A tryptophan, set on a helix beside two arginines, is the landmark of this site on the colicin immunity domain-containing protein from Pseudomonas aeruginosa. A 69-residue minibinder faces the site with its third and fourth helices. All structures and outcomes here are computed predictions, untested by experiment.

Target sequence: MSKAMVDLAKQLVESKIGGSEFASKFFSQWRAERASGQLRGDDKNLGSCLSELFSLADSCVDGERVNQSDLTEVELRAEVKSTLARFKYI

Starting binder: MSKTSKIYYKFLKKIIGNEKLKEKLISKNPKFDNLFEFFASSEGDPELVEQFLKLNKDKIEQMIKIVKQ

Predicted structure:
Amino acid sequence: MSKAMVDLAKQLVESKIGGSEFASKFFSQWRAERASGQLRGDDKNLGSCLSELFSLADSCVDGERVNQSDLTEVELRAEVKSTLARFKYI
Amino acid sequence: MSKTSKIYYKFLKKIIGNEKLKEKLISKNPKFDNLFEFFASSEGDPELVEQFLKLNKDKIEQMIKIVKQ
């Protein structure tokens, strides 16, 4: 696992990218790292952080909520900021 | 792993092994493909799988409901 997806999350928190762009780039990076074998990792803190970020990215919606976990861009940014702080990346 | 997490784990293993069920779920909600991707990526890491199952409980329950229809 690389820190590229954490860096994307930081850009979201800093309002440099929106929730839709964050989610799209996050999943593209995840799939690329899986394909190259980079997702294998010994960093438990990073792995747990990326698992939460994955779930948050998957929960971002632009419209009507379907699932209880669905988040607006504002809510997504707040949750991502909280996650990064808890795992000590900010 | 809790009893609930074992149920979700077995369900997702069944879905990954059955392309027709997987396609049915993706046709109902294309975002489910992301969850299948994560589940496949987390195999071999029990702590990560457990965390994933807990974090995505509501989405997995939605999948179960759709499969039962």

Each trial makes one or more replacements in the parent, meaning the best binder so far.

## Trial 1

Problem: With Phe32 to Arg, Leu35 to Ile and Ser41 to Glu, is the binder stronger or weaker than its parent?

Solution: Much stronger, by prediction, and all three are carried forward. On helix 3, Ser41 touches and hydrogen-bonds to target Trp30. The longer Glu41 lies against target Trp30, Arg34 and Leu39, taking over the salt bridge to Arg34 from binder Glu37. Position 32 has no steady contact either way, and Ile35 only grazes target Phe54 and Asp58, where leucine rested against Asp58. Glu41 is a plausible contributor, but its effect is not isolated.

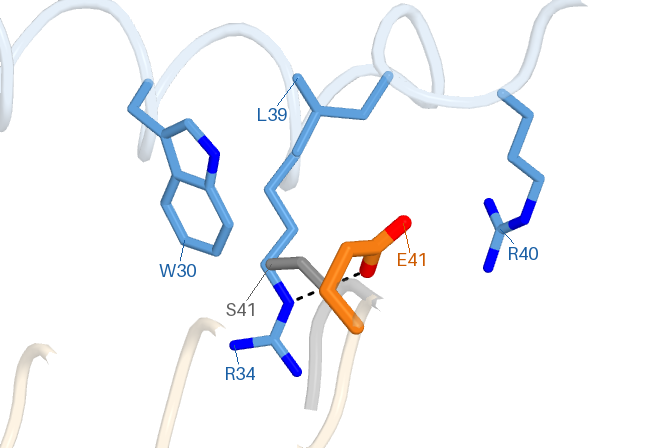
Ser41 to Glu, with the old side chain gray, the new one orange, and target Trp30, Arg34, Leu39 and Arg40 blue. Dashes in these pictures mark polar contacts in a single prediction; the description keeps to bonds found in a majority of the models.

## Trial 2

Problem: If the parent acquires Asp58 to Ile, which way does binding move?

Solution: Sharply downward in the prediction, so the parent stays. Binder Asp58, on helix 4, hydrogen-bonds to target Ser69 and the backbone of Gln68 and Ser69. Isoleucine cannot make these bonds and here only brushes that loop, apparently offering little in exchange. The salt bridge to target Arg34 also shifts from binder Glu41 back to Glu37.

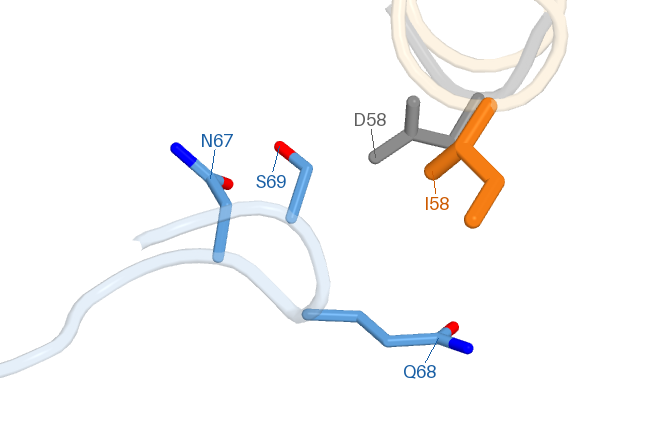
Asp58 to Ile beside target Asn67, Gln68 and Ser69.

## Trial 3

Problem: Rate Lys31 to Glu with Gln51 to Asn: helps, hurts or neutral?

Solution: The pair badly hurts predicted binding and is dropped. In the parent, Lys31 hydrogen-bonds to the backbone of target Asp58 and Cys60, and Gln51 to that of target Ser48. The variant cannot be placed reliably, so its contacts are unknown. Glutamate might be repelled by target Asp58 and asparagine might fall short, but this trial cannot separate the two.

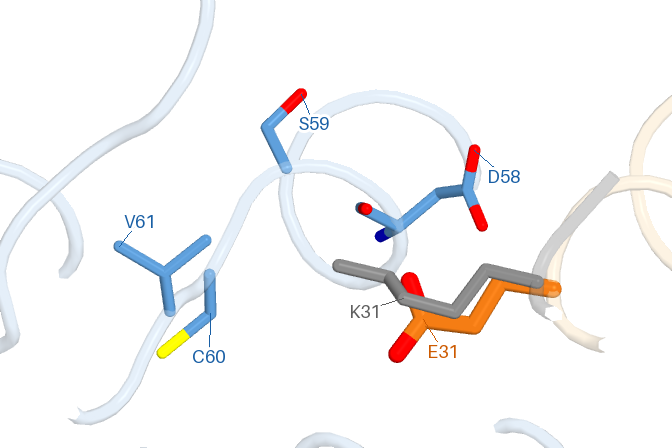
Lys31 to Glu beside target Asp58, Ser59, Cys60 and Val61.

## Trial 4

Problem: With Val49 to Met and Gln62 to Glu, does the binder hold the target more tightly?

Solution: Yes, as modelled, and this becomes the parent. On helix 4, Gln62 only skims target Val66 and Asn67, whereas Glu62 hydrogen-bonds to Asn67, whose amide suits a carboxylate partner. Position 49 has no steady target contact before or after, though methionine could help within the binder. Either replacement may be responsible.

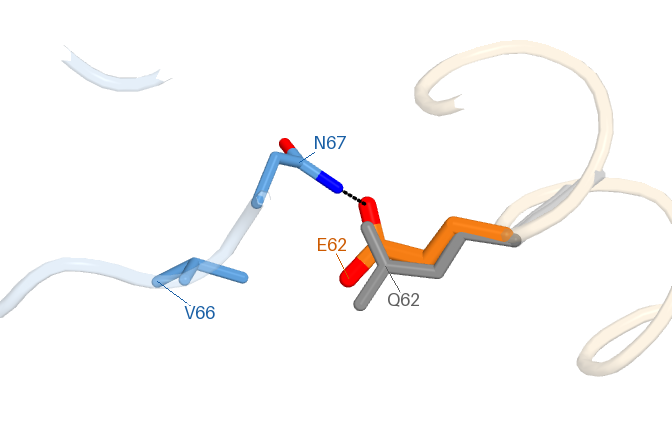
Gln62 to Glu beside target Val66 and Asn67.

## Trial 5

Problem: What is the verdict on Gln51 to Asn alone?

Solution: It is predicted to be highly detrimental and is not kept. Binder Gln51 rests against target Ser48 and hydrogen-bonds to its side chain and backbone. Asn51 loses all of this and barely reaches target Ser51 and Glu52. It has the same amide on a chain one carbon shorter, which suggests that reach matters.

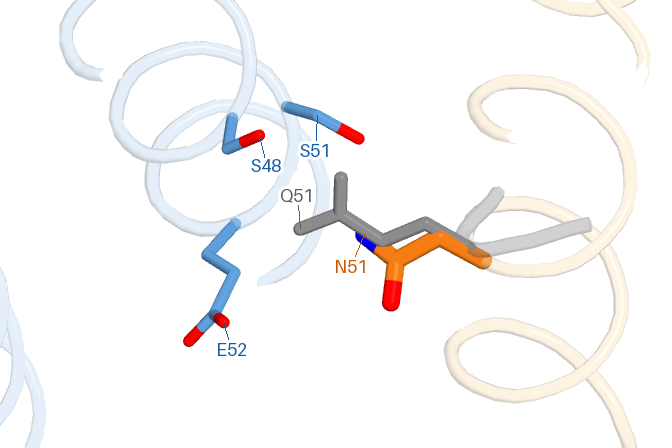
Gln51 to Asn beside target Ser48, Ser51 and Glu52.

## Trial 6

Problem: Would Phe38 to Ser strengthen the binder's grip?

Solution: No, the computed grip weakens, and the parent stays. Phe38, on helix 3, nestles against target Trp30, Ser51 and Phe54, while serine keeps only Phe54. A small polar group probably leaves this aromatic patch poorly covered. Binder Asp33 also loses its salt bridge to target Arg31.

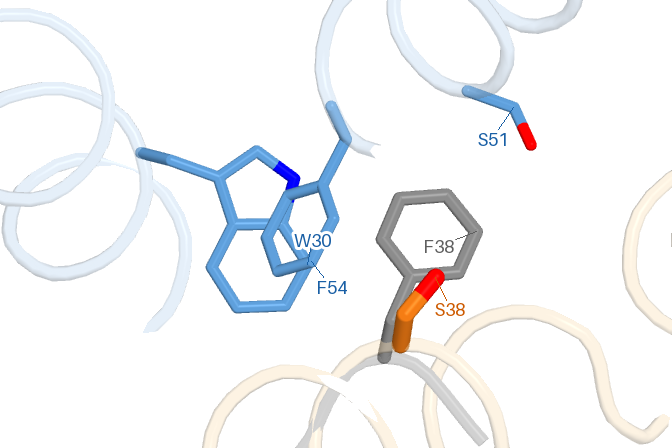
Phe38 to Ser beside target Trp30, Ser51 and Phe54.

## Trial 7

Problem: Is the Gln51 to Leu variant a stronger or weaker binder than the parent?

Solution: Neither; it is predicted to be about on par and is not adopted. Leucine gives up the hydrogen bonds to target Ser48 but sits against both Ser48 and Ser51. Set beside the asparagine result, this suggests that reaching Ser48 matters more than bonding to it. New salt bridges, from binder Arg32 to target Asp58 and binder Glu47 to target Lys44, may also compensate.

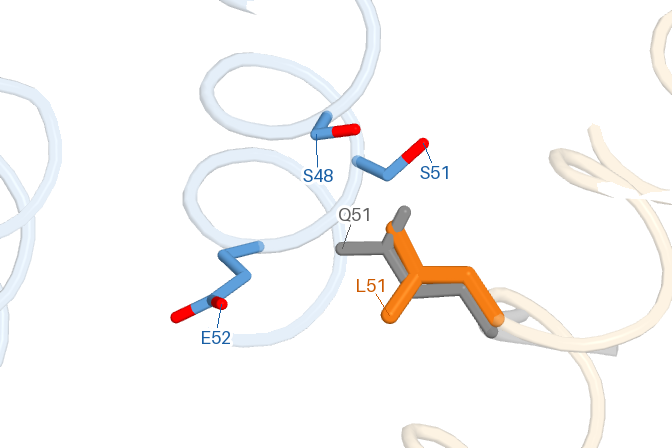
Gln51 to Leu beside target Ser48, Ser51 and Glu52.

## Trial 8

Problem: Suppose the parent takes on Glu37 to Ser and Phe38 to Met. Where does binding go?

Solution: Probably nowhere; the prediction is flat and the parent stays. Ser37 still touches target Trp30 and trades glutamate's salt bridge with target Arg31 for hydrogen bonds to Arg31 and Arg34. Met38 loses target Ser51 but still covers Trp30 and Phe54. Each seems a fair substitute, although opposing effects could be cancelling.

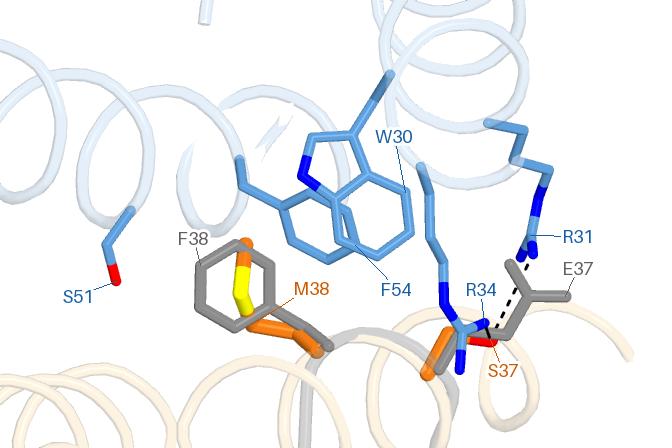
Glu37 to Ser and Phe38 to Met beside target Trp30, Arg31, Arg34, Ser51 and Phe54.

## Trial 9

Problem: Does Phe52 to His help, hurt or make no difference?

Solution: It helps predicted binding and is carried forward. Both rings, on helix 4, make only glancing contact with target Ser51. Binder Lys59 gains contact with target Asn67 but loses a hydrogen bond to the backbone of target Ser55, and binder Asp33 loses its salt bridge to target Arg31. A more polar ring may suit this serine-rich surface, but the contacts do not clearly explain the gain.

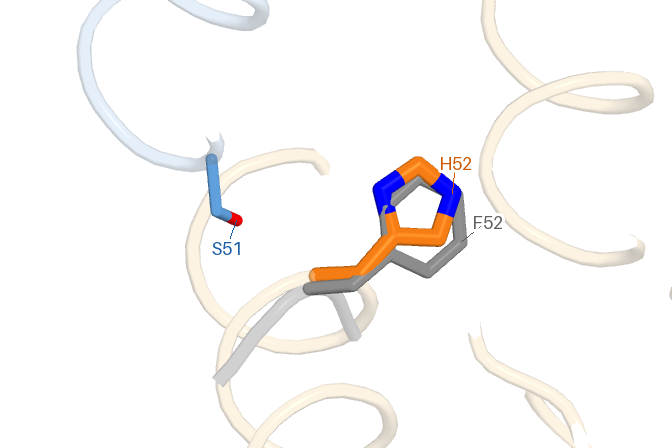
Phe52 to His beside target Ser51.

## Trial 10

Problem: Does a variant with Ile35 to Lys, Glu41 to Asn and Asn56 to Leu hold on more tightly?

Solution: Seemingly not; its predicted grip loosens greatly, and it is discarded. No dependable bound arrangement emerges. The replacements remove the charge that pairs Glu41 with target Arg34 and the amide that bonds Asn56 to target Ser55. They also put a charge at position 35, where isoleucine only grazes target Asp58. Any of these could be to blame.

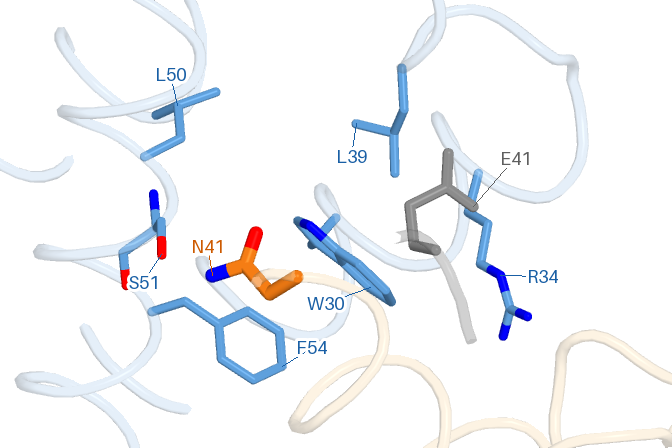
Glu41 to Asn, laid onto the parent's pose, beside target Trp30, Arg34, Leu39 and Phe54.

## Trial 11

Problem: What is the verdict on Ser5 to Ala, Ile7 to Glu and Gly44 to Lys?

Solution: Strongly detrimental, as computed, so none is kept. Positions 5 and 7 in helix 1 and position 44 in a loop have no steady target contact before or after. Even so, the interface shifts: binder Gln51 loses a hydrogen bond to target Ser48, for example, while binder His52 gains one to target Ser51. Losing a nonpolar residue or a flexible glycine may disturb the binder's fold.

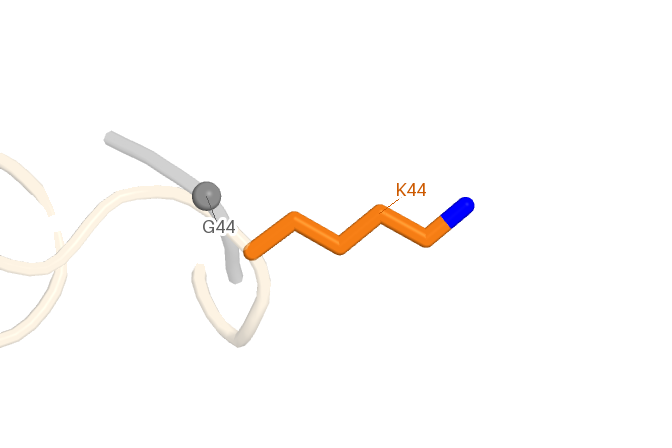
Gly44 to Lys, with no target residue near enough to draw.

## Trial 12

Problem: Would Asp58 to Ile strengthen the grip of the present parent?

Solution: No, predicted binding stays roughly where it was, and aspartate is retained. The hydrogen bonds to target Gln68 and Ser69 vanish again, as does the one from binder Glu62 to target Asn67. This time, however, Ile58 settles against Gln68, and binder Lys59 regains its bond to the backbone of target Ser55. That may offset the loss. Comparison with trial 2 shows that a replacement's cost can depend on the parent.

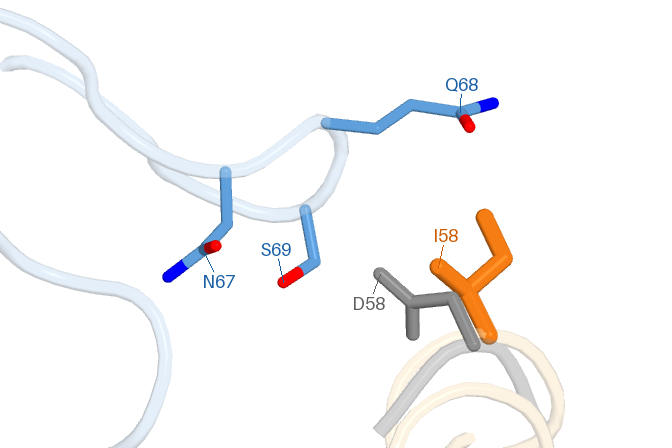
Asp58 to Ile beside target Asn67, Gln68 and Ser69.

## Trial 13

Problem: Do Ser27 to Lys, Asn29 to Ile and Phe36 to Leu make a stronger or weaker binder?

Solution: A far weaker one is predicted, and the parent stands. These positions lie in helix 2, the following loop and helix 3, and none steadily touches the target in either design. Among other shifts, binder Lys31 stops packing against target Asp58, and binder Gln51 loses a hydrogen bond to target Ser48. The harm is presumably indirect.

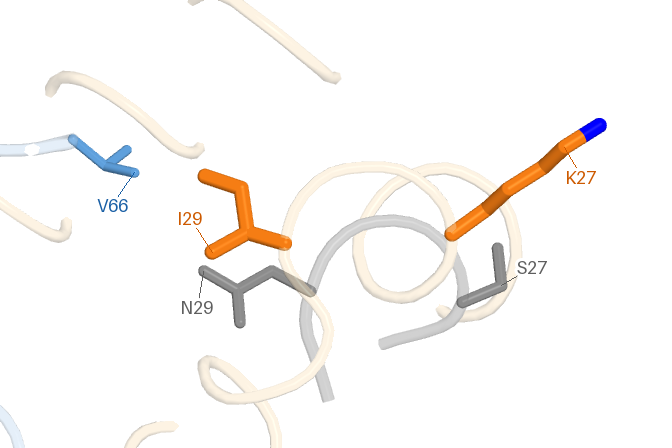
Asn29 to Ile and Ser27 to Lys, with target Val66.

## Trial 14

Problem: If the parent acquires only Asn29 to Ile, which way does binding move?

Solution: Steeply downward, by prediction, so Asn29 stays. Neither residue has a steady target contact, yet binder Phe38 loses target Trp30, and binder Gln51 loses its hydrogen bonds to target Ser48. Asparagine often supports turns and helix starts, so it may help position helix 3. This replacement alone could account for trial 13, though that does not clear the other two.

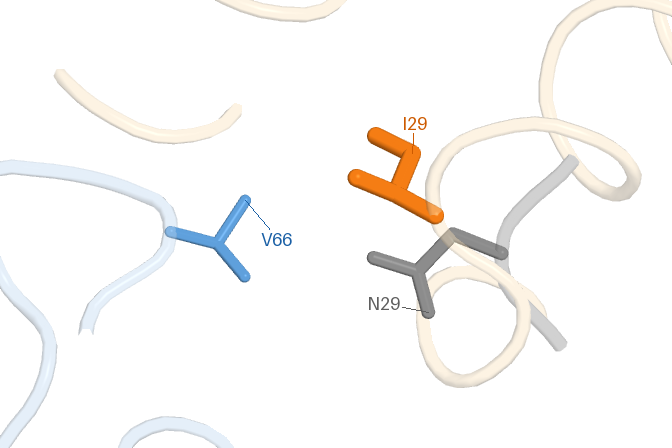
Asn29 to Ile, with target Val66.

## Trial 15

Problem: Rate Asp58 to Ala: helps, hurts or neutral?

Solution: It severely hurts modelled binding and is dropped. Alanine loses the hydrogen bonds to target Gln68 and Ser69 and makes no lasting contact in their place. Changes elsewhere resemble those in trial 12, suggesting that binder position 58 must engage this loop, by hydrogen bonding or by packing.

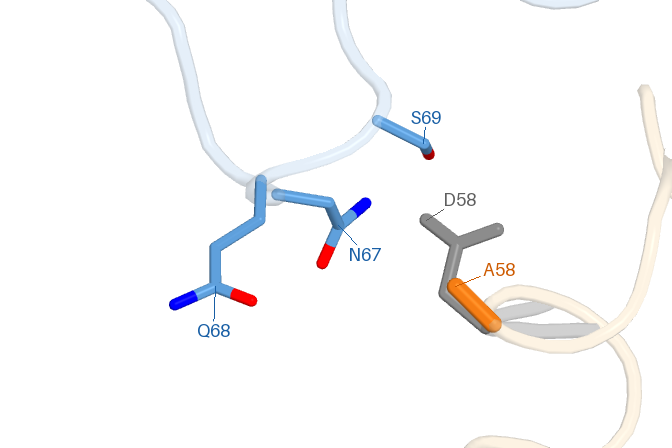
Asp58 to Ala beside target Asn67, Gln68 and Ser69.

## Trial 16

Problem: Does the Ile35 to Thr variant hold the target more tightly?

Solution: Seemingly not; the expected grip is far looser, and the parent stays. The variant has no trustworthy placement on the target. Binder Ile35 scarcely touches target Asp58, so direct contact does not explain the loss. Threonine is similarly branched but smaller and polar, hinting that nonpolar bulk here supports helix 3.

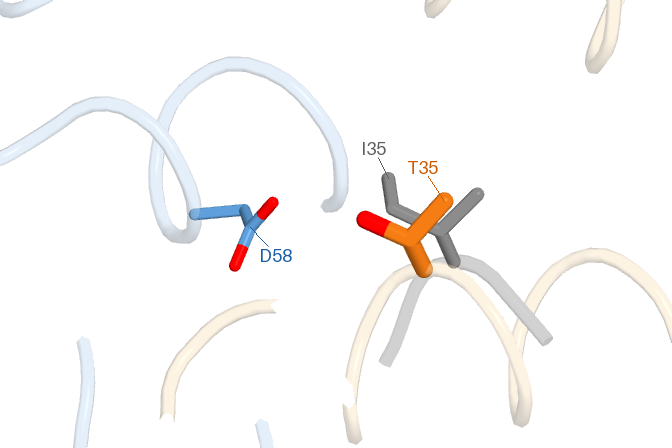
Ile35 to Thr beside target Asp58.

## Trial 17

Problem: What is the verdict on Asp33 to Ser?

Solution: Neutral in the prediction, and it is not adopted. In this parent, Asp33 on helix 3 only brushes target Arg31, and serine does likewise, so there is probably little to lose. Binder Glu37 stops packing against Arg31 at no evident cost.

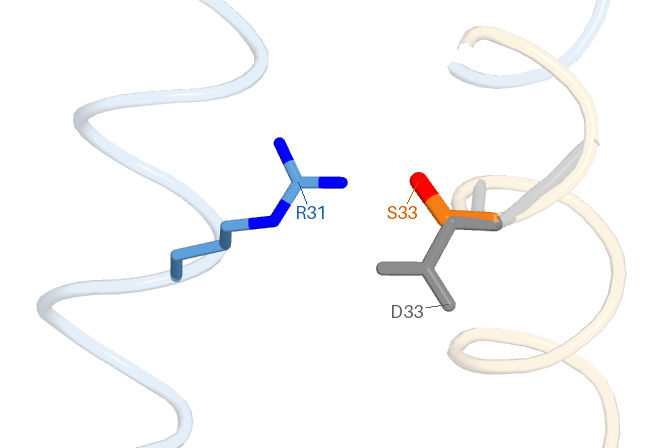
Asp33 to Ser beside target Arg31.

## What the target favors

The best design comes from trial 9 and carries Phe32 to Arg, Leu35 to Ile, Ser41 to Glu, Val49 to Met, Phe52 to His and Gln62 to Glu. It is predicted to bind far better than the start, with a confidently modelled interface.

Final binder: MSKTSKIYYKFLKKIIGNEKLKEKLISKNPKRDNIFEFFAESEGDPELMEQHLKLNKDKIEEMIKIVKQ

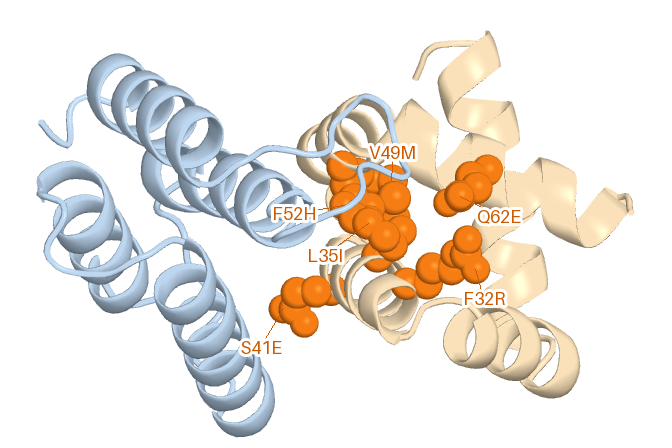
The final complex, with the target pale blue, the binder pale orange, and side chains that differ from the start as orange spheres.

On binder helix 3, the predictions favor a large nonpolar side chain at 38 over target Trp30 and Phe54, with acidic or hydrogen-bonding groups at 37 and 41 facing target Arg31 and Arg34. Binder Lys31 bonds to the target backbone at Asp58 and Cys60. Binder Asn34, which is never varied, links target Arg31 and Asp58.

On helix 4, they favor glutamine or leucine at 51 to reach target Ser48, histidine over phenylalanine at 52, and aspartate at 58 as the most dependable partner for target Gln68 and Ser69. Binder Asn56, Lys59 and Glu62 add polar links to target Ser55, Asp58 and Asn67 respectively, though none is tested alone.

The predictions argue against short side chains at binder positions 38, 51 and 58, polar ones at 35, and isoleucine in place of Asn29. The last two cases suggest that residues with little or no target contact can matter as much as those that form the interface.